The target is a bacterial dinitrogenase iron-molybdenum cofactor protein, or one domain of it: MKIAIPTEQGQLYGHFGHCPQVTLFTLNGLDVVEVELLDAPPHKPGVLPTWLRDKGATVVIAGSMGQHALALLAKFGIRTIVGAPKATPAELVDAYLAGTLLEGENDCHHDHHHHDHEHHCESER

The starting design is a 65-residue minibinder: DAFFFLFRLNGGNPVLARLFMEYFKRRYGGSLSRREMIDAYLEMMQEMKEEERREKEEKKKKKNQ

Predicted complex (target, then binder):
Amino acid sequence: MKIAIPTEQGQLYGHFGHCPQVTLFTLNGLDVVEVELLDAPPHKPGVLPTWLRDKGATVVIAGSMGQHALALLAKFGIRTIVGAPKATPAELVDAYLAGTLLEGENDCHHDHHHHDHEHHCESER
Amino acid sequence: DAFFFLFRLNGGNPVLARLFMEYFKRRYGGSLSRREMIDAYLEMMQEMKEEERREKEEKKKKKNQ
């Protein structure tokens, strides 16, 4: 299993499609057996989801993510957790493995919160 | 224990594992949880990538003499 986390300066980077780096965890069962800090590919439509598939990613933990990226990752069979809190990649992986990492609101930079069933941020279309 | 964990994290590279052990001892006094070891490993990897990038830029400047 490989878990990919969009990363900047050791922290979750909030926008999936614009992340400068990706931290890739390789797991054997619950054991972390490899960790890679990778430079992200060019920021073009479809490039990052395809690049993650080619790296063997099976799970992505992200803050916000556009609908096109979500659709491509789902098409590739890559599980996606969105609305993850800003934390170190190791913290996010630990929470995922413990089952304590819950899906949150996608695209939540709430200068002006919208109440609603999912608390969506309006930056995505 | 710590050495073996770091050895696994970098795909079985004993040189990198030793470098990380020395870094951890210097910075943290040698007592780190697994999460803390991963965080420190990634910090060192980030520093190595930045040094590599600076070296490439210096070679570029020498070419432009």
């Amino acid at each position: 299993m490989k878990i990919a986390i969009p990363t900047e300066q050791g922290q979750l980077y909030g926008h999936f499609g614009h992340c400068p780096q990706v931290t890739l965890f390789t797991l054997n069962g619950l054991d972390v057996v490899e960790v890679e800090l990778l430079d992200a590919p060019p920021h073009k439509p479809g490039v990052l989801p395809t690049w993650l598939r080619d790296k063997g990613a099976t799970v992505v933990i992200a803050g916000s993510m556009g609908q096109h990226a979500l659709a491509l990752l789902a098409k590739f069979g890559i599980r996606t957790i969105v609305g993850a809190p800003k934390a170190t990649p190791a913290e996010l992986v630990d929470a995922y493995l413990a089952g304590t990492l819950l899906e949150g609101e996608n695209d939540c930079h709430h200068d002006h919160h919208h109440h609603d069933h999912e608390h969506h941020c309006e930056s995505e279309r | 224990d710590a050495f073996f964990f770091l050895f696994r994290l970098n795909g079985g590279n004993p040189v990198l594992a030793r470098l990380f052990m020395e870094y951890f001892k210097r910075r943290y006094g040698g007592s780190l949880s697994r999460r803390e070891m991963i965080d420190a490993y990634l910090e060192m990897m980030q520093e190595m990538k930045e040094e590599e990038r600076r070296e490439k830029e210096e070679k570029k400047k020498k070419k432009n003499q």

The site spans strands and a neighbouring helix of the target. The strands supply Gln21, Thr23, Phe25, the run from Val32 to Val35, Leu37 and Asp39, while the helix supplies Pro89, Ala90, Glu91, Val93, Asp94 and Leu97. Gln9 and Thr88 lie in loops. All structures and outcomes here are computed, so each change in binding is a prediction rather than a measurement.

## Design 1: Arg34 to Lys, Lys49 to Met

Arg34 goes to Lys and Lys49 to Met, both in the binder's third helix. The starting design has no reliable placement on the target, so neither has contacts to describe. The predicted effect is neutral. The binder's position remains uncertain, and the start stays the running best.

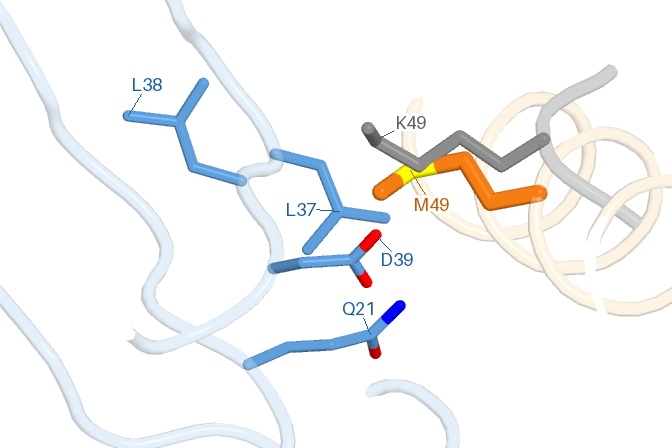
Lys49 to Met, with the old side chain gray, the new one orange, and target residues including Gln21, Leu37 and Asp39 blue. These views use one predicted model apiece and draw its polar contacts as dashes; the description keeps to bonds found in a majority of the models.

## Design 2: Asp39 to Met, Tyr41 to Ile

Binder Asp39 becomes Met and Tyr41 becomes Ile, in helix 3, where no partners can yet be assigned. The result is a predicted loss. The helix is more hydrophobic, but there is still no dependable interface to show why it fares worse.

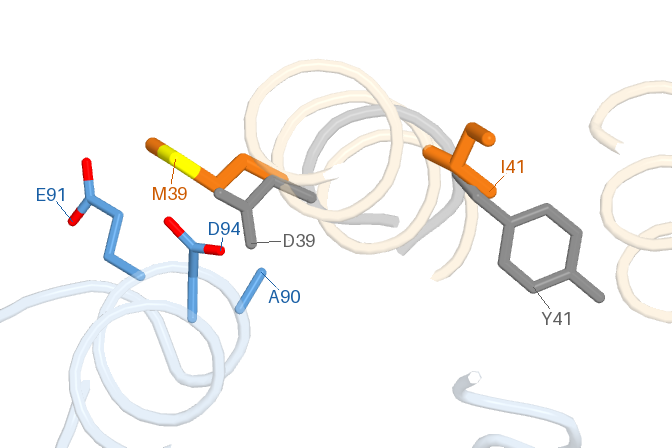
Asp39 to Met and Tyr41 to Ile near target Ala90, Glu91 and Asp94, with the old binder laid onto the new pose.

## Design 3: Leu42 to Tyr

The only swap is Leu42 to Tyr, at another helix 3 position with undefined contacts. The predicted effect is negative. A bulky ring with a hydroxyl may suit this spot less than leucine does, though neither model is firm enough to confirm it.

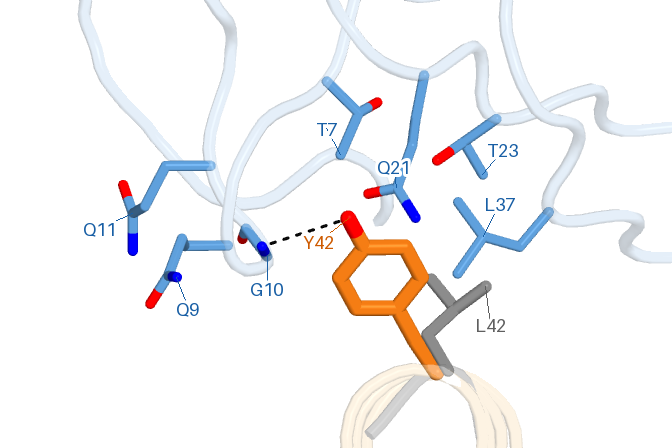
Leu42 to Tyr near target Gln9, Gln21, Thr23 and Leu37.

## Design 4: Leu9 to Ile, Glu50 to Asp

Leu9 to Ile in helix 1 comes with Glu50 to Asp in helix 3, and neither old residue has a known partner. The pair gives a predicted gain and becomes the running best.

The binder now has a defined position. Ile9 rests against target Glu34 and Val35, and its backbone hydrogen bonds to that of Val35, while Asp50 just brushes target Gln9. Isoleucine's branching near the backbone may fit the strand well, but the credit cannot be divided between the swaps.

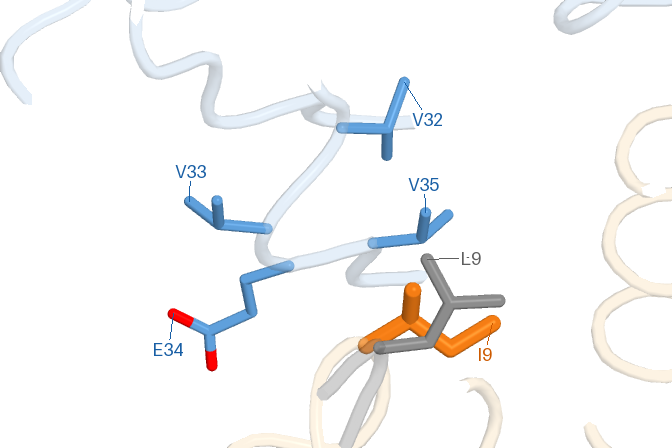
Leu9 to Ile beside target Val32, Val33, Glu34 and Val35.

## Design 5: Gly11 to Leu, Gln46 to Tyr

Gly11, a loop residue grazing target Glu34, becomes Leu. Gln46 in helix 3, which lies against target Gln9 and Leu37 and hydrogen bonds to Gln21, becomes Tyr. The predicted loss is large, and the binder can no longer be placed reliably. Tyrosine may be unable to reproduce the amide's hydrogen bond, or the loop may need glycine's flexibility.

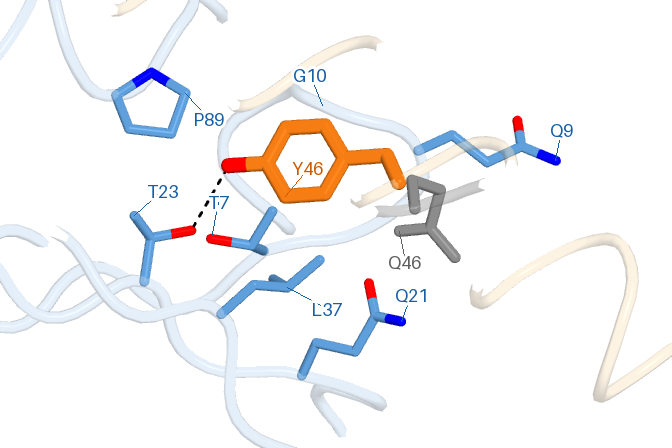
Gln46 to Tyr among target residues including Gln9, Gln21 and Leu37.

## Design 6: Lys25 to Glu, Glu57 to Lys

Lys25 to Glu in helix 2 and Glu57 to Lys in helix 3 reverse two charges that have no regular contact with the target. Predicted binding is essentially unchanged, so neither is kept. Both new side chains stay off the interface. A salt bridge appears between binder Arg53 and target Asp39, a reminder that an extra contact need not improve a design.

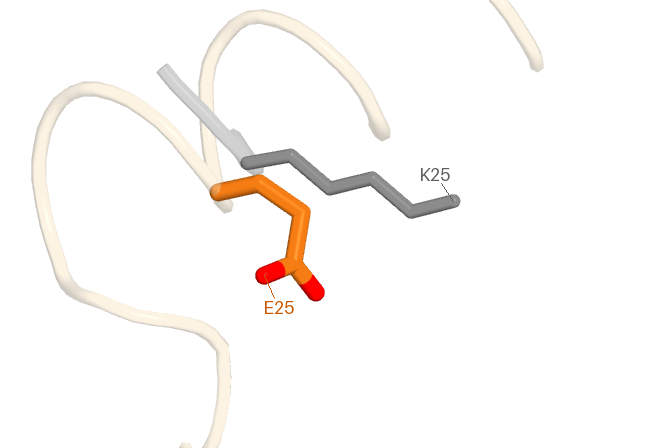
Lys25 to Glu, with no target residue close enough to draw.

## Design 7: Ile9 to Thr, Gln46 to Lys

Ile9, seated on target Glu34 and Val35, becomes Thr, and Gln46, the partner of target Gln9, Gln21 and Leu37, becomes Lys. This brings a predicted loss, and the docking turns uncertain again. Threonine keeps the branching but offers less nonpolar surface, while lysine puts a charge where a neutral amide sat. Either could be responsible.

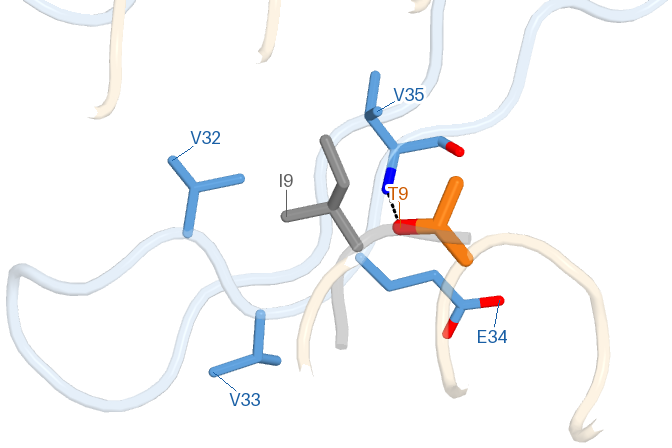
Ile9 to Thr next to the target strand from Val32 to Val35.

## Design 8: Phe20 to Ala

Phe20 to Ala removes a helix 2 ring that makes no lasting contact with the target. The predicted effect is positive, and the swap is carried forward. Ala20 is also off the interface, so contacts do not explain the gain. An effect on how the binder's own helices pack is one possibility.

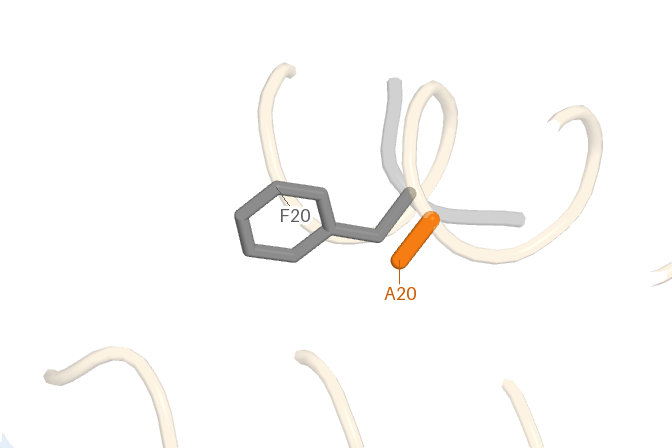
Phe20 to Ala, with no target residue in drawing range.

## Design 9: Arg35 to Trp, Lys49 to Met

In helix 3, Arg35 goes to Trp and Lys49 to Met. The arginine lies on target Ala90, Glu91 and Asp94, and the lysine touches target Leu37 and forms a salt bridge with target Asp39. A predicted gain follows, and both swaps join the running best.

Trp35 covers target Val32, Ala90, Val93, Asp94 and Leu97, and hydrogen bonds to Asp94. Met49 keeps the Leu37 contact without the salt bridge. Elsewhere, binder Ile9 reaches target Val32, and binder Asp39 settles against target Ala90, hydrogen bonding to its backbone. The indole plausibly suits this patch because it combines a broad nonpolar face with an NH donor, although its contribution is not isolated.

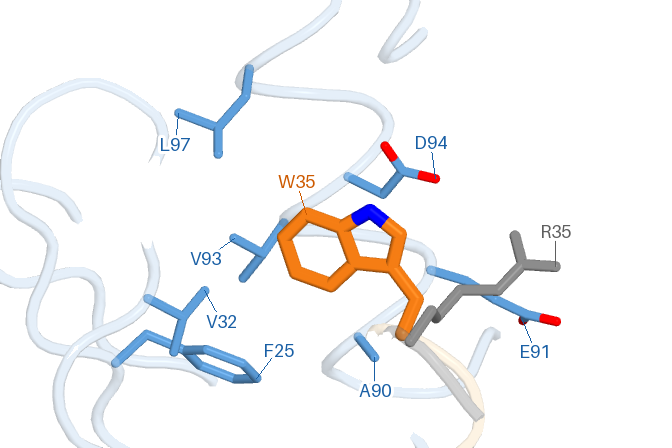
Arg35 to Trp among target Val32, Ala90, Val93, Asp94 and Leu97.

## Design 10: Gly30 to Arg, Glu57 to Arg

Gly30 in a loop and Glu57 in helix 3, both clear of the target, each become Arg. The predicted effect is positive, making this the running best. Neither arginine steadily engages the target, but binder Arg53 pairs with target Asp39. Added positive charge may complement this acidic site. The bridge alone is a doubtful explanation, since it also appears in design 6 without benefit.

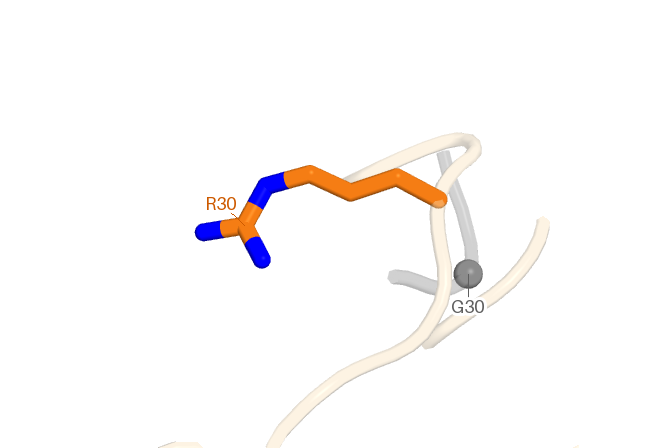
Gly30 to Arg, with no target residue near enough to show.

## Design 11: Leu16 to Ile, Arg53 to Lys

Leu16, off the interface in helix 2, becomes Ile, and Arg53, the helix 3 partner of target Asp39, becomes Lys. The outcome is a predicted gain, and both stay. Lys53 keeps the salt bridge, and Ile16 finds no target partner. With the contacts unchanged, the cause is unclear.

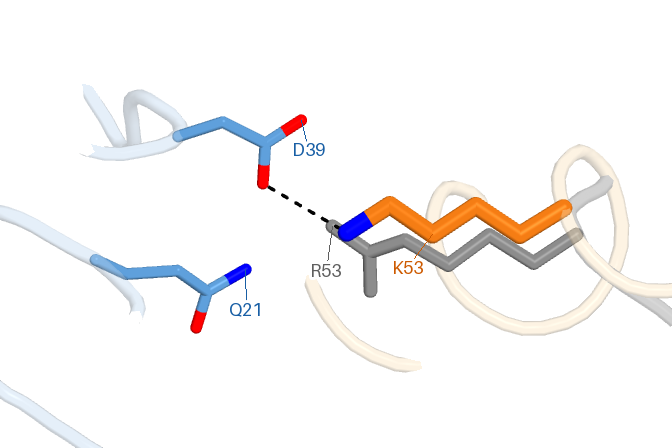
Arg53 to Lys near target Gln21 and Asp39.

## Design 12: Ile9 to Leu, Ile38 to Phe

Ile9 returns to Leu, and Ile38 in helix 3 becomes Phe. Ile9 lies along target Val32, Glu34 and Val35, while Ile38 nestles among target Phe25, Val32, Val35 and Ala90. The predicted effect is strongly negative.

Leu9 comes away from the target, and Phe38 retains only Phe25 and Val32. Binder Gln46 and Asp50 also lose their hold on target Gln9, while binder Phe5 meets target Val35 and binder Leu42 meets target Phe25. Such widespread changes suggest that the whole binder shifts, perhaps to accommodate the ring.

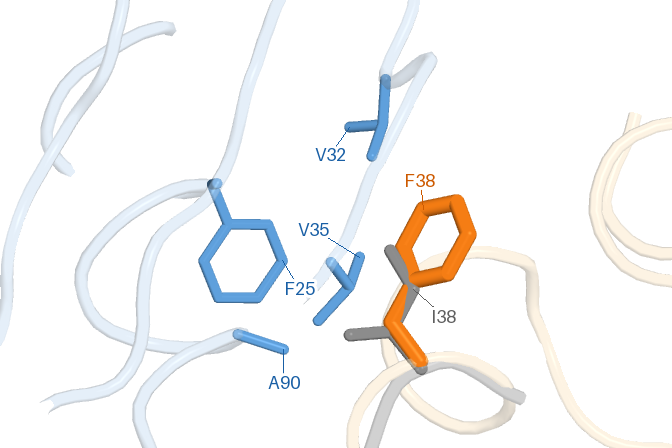
Ile38 to Phe with target Phe25, Val32, Val35 and Ala90.

## Design 13: Arg8 to Lys, Tyr41 to Met

Arg8 goes to Lys and Tyr41 to Met. From helix 1, Arg8 hydrogen bonds to the backbone of target Val32 and leans on Val33, whereas Tyr41 only skims target Val35. A large predicted loss results.

Lys8 makes only glancing contact with those two valines, and Met41 has no stable partner. New contacts from binder Ile9 to target Val33 and binder Met45 to target Leu37 do not compensate. Arginine's reach and hydrogen-bonding geometry probably matter, though removing the tyrosine may contribute.

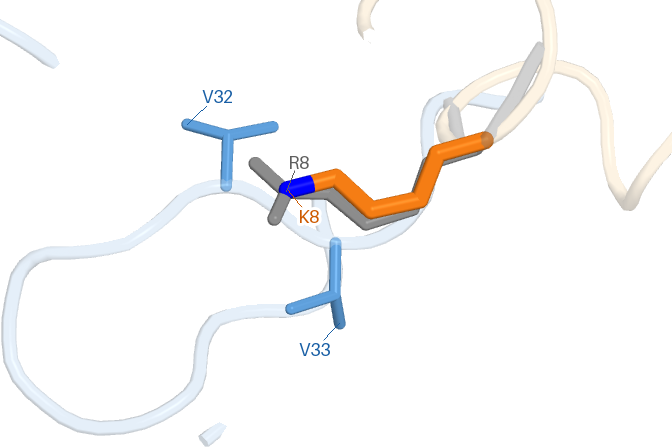
Arg8 to Lys beside target Val32 and Val33.

## Design 14: Ile38 to Phe

Ile38 to Phe now comes alone, replacing the side chain that sits among target Phe25, Val32, Val35 and Ala90. The predicted loss is large.

Phe38 keeps all those partners except Ala90. Binder Arg8 loses its hydrogen bond, binder Ile9 slips off target Val32 and Glu34, and binder Asp39 ends up near the like charge of target Glu91. The ring is probably too bulky for this spot, and it is harmful without any swap at position 9.

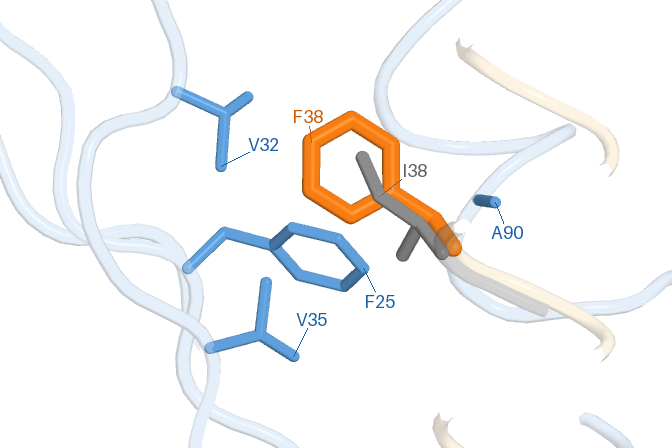
Ile38 to Phe amid target Phe25, Val32, Val35 and Ala90.

## Design 15: Asp1 to Ser, Phe24 to Val

Asp1 to Ser at the N terminus accompanies Phe24 to Val in helix 2. Neither old residue consistently touches the target. The predicted effect is positive, and this becomes the running best. The new residues also lie outside the interface, so any reason is indirect, perhaps less negative charge or altered packing within the binder.

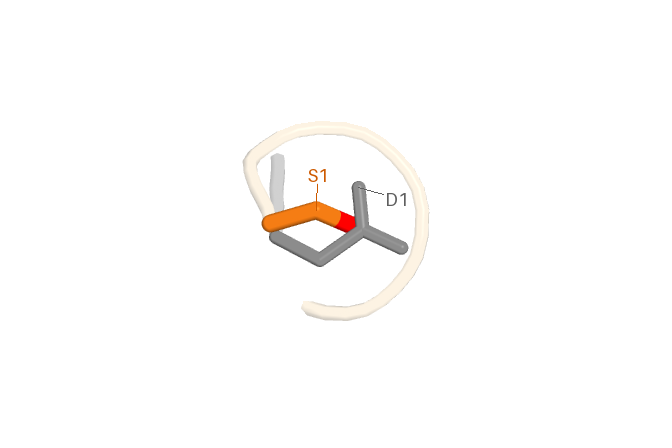
Asp1 to Ser, with no target residue close enough to appear.

## Design 16: Gly11 to Asp, Asp39 to Gly

Gly11, at the fringe of target Glu34, becomes Asp, and binder Asp39 becomes Gly. That aspartate rests on target Thr88 and Ala90, hydrogen bonding to Thr88 and to the Ala90 backbone. Together they give a predicted loss.

Asp11 puts a negative charge beside target Glu34, Gly39 hardly reaches Ala90, and binder Leu42 parts from target Pro89. Charge repulsion, lost hydrogen bonds and glycine's tendency to weaken a helix are all plausible causes.

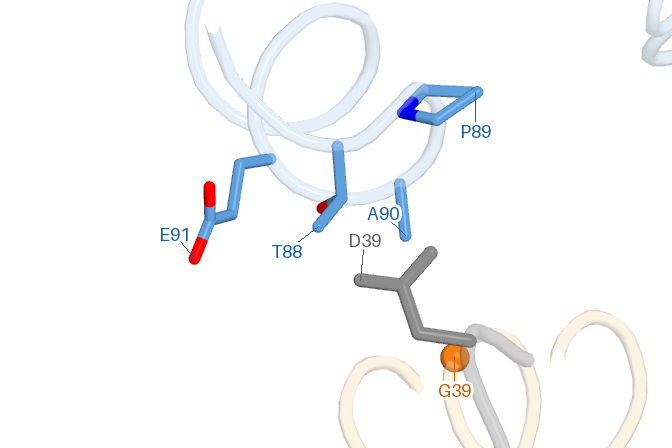
Asp39 to Gly near target Thr88, Pro89, Ala90 and Glu91.

## Design 17: Ile9 to Leu, Ile38 to Thr

Ile9, now on target Val32 and Val35, becomes Leu, and Ile38, still among target Phe25, Val32, Val35 and Ala90, becomes Thr. The predicted effect is negative.

Leu9 keeps both contacts and the backbone hydrogen bond, and adds target Glu34. Thr38 holds only Phe25 and Ala90. Binder Tyr41 moves onto target Val35, but binder Arg8 loses its hydrogen bond. A small polar residue probably underfills the hydrophobic space at position 38, although a cost from Leu9 cannot be excluded.

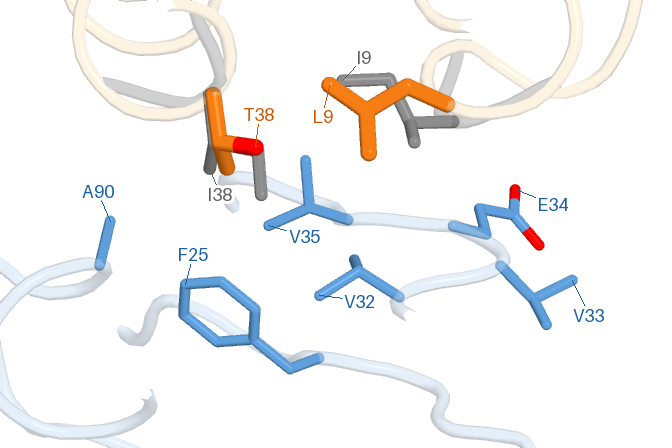
Ile9 to Leu and Ile38 to Thr with target Phe25, Val32 through Val35, and Ala90.

## The overall best and what the target wants

Design 15 is the best overall: SAFFFLFRINGGNPVIARLAMEYVKRRYGRSLSRWEMIDAYLEMMQEMMDEEKREKREKKKKKNQ

It carries Ser1, Ile9, Ile16, Ala20, Val24, Arg30, Trp35, Met49, Asp50, Lys53 and Arg57. Its predicted gain over the start is large, and its interface is confidently modelled.

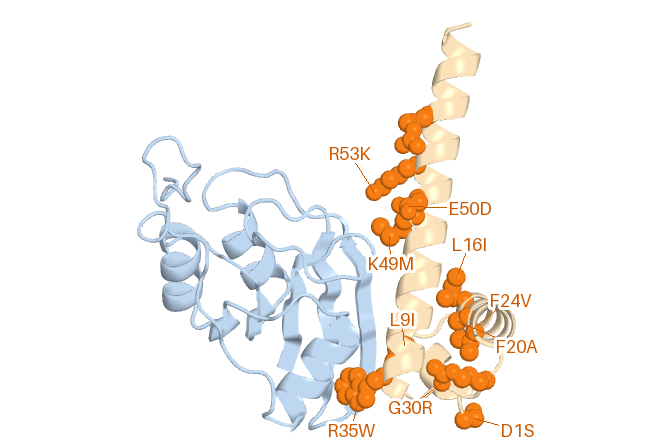
The final complex, with the target pale blue, the binder pale orange, and side chains that differ from the start as orange spheres.

The predictions favor a hydrophobic centre on binder helix 3. That means a broad aromatic with a hydrogen-bond donor at position 35, spanning target Val32 and the helix around Asp94, and medium aliphatic side chains at 38 and 42. Ile38 fits among target Phe25, Val32, Val35 and Ala90, and Leu42 covers target Thr23, Val35 and Pro89. From helix 1, Arg8 and Ile9 hold the target strand through packing and hydrogen bonds to its backbone.

Around this centre, the favored contacts are mostly polar. Binder Asp39 meets target Thr88 and Ala90, Gln46 meets target Gln21, Asp50 meets target Gln9, and Lys53 pairs with target Asp39, with Met49 resting on target Leu37. Away from the interface, smaller residues at 20 and 24 and a more positive net charge accompany predicted gains.

The clearest things to avoid are phenylalanine at binder position 38 and, at least in the starting design, tyrosine at 42. Paired swaps also argue, less directly, against threonine at 9 or 38, a bulky or acidic residue in place of Gly11, and giving up the hydrogen bonds of binder Arg8, Asp39 or Gln46.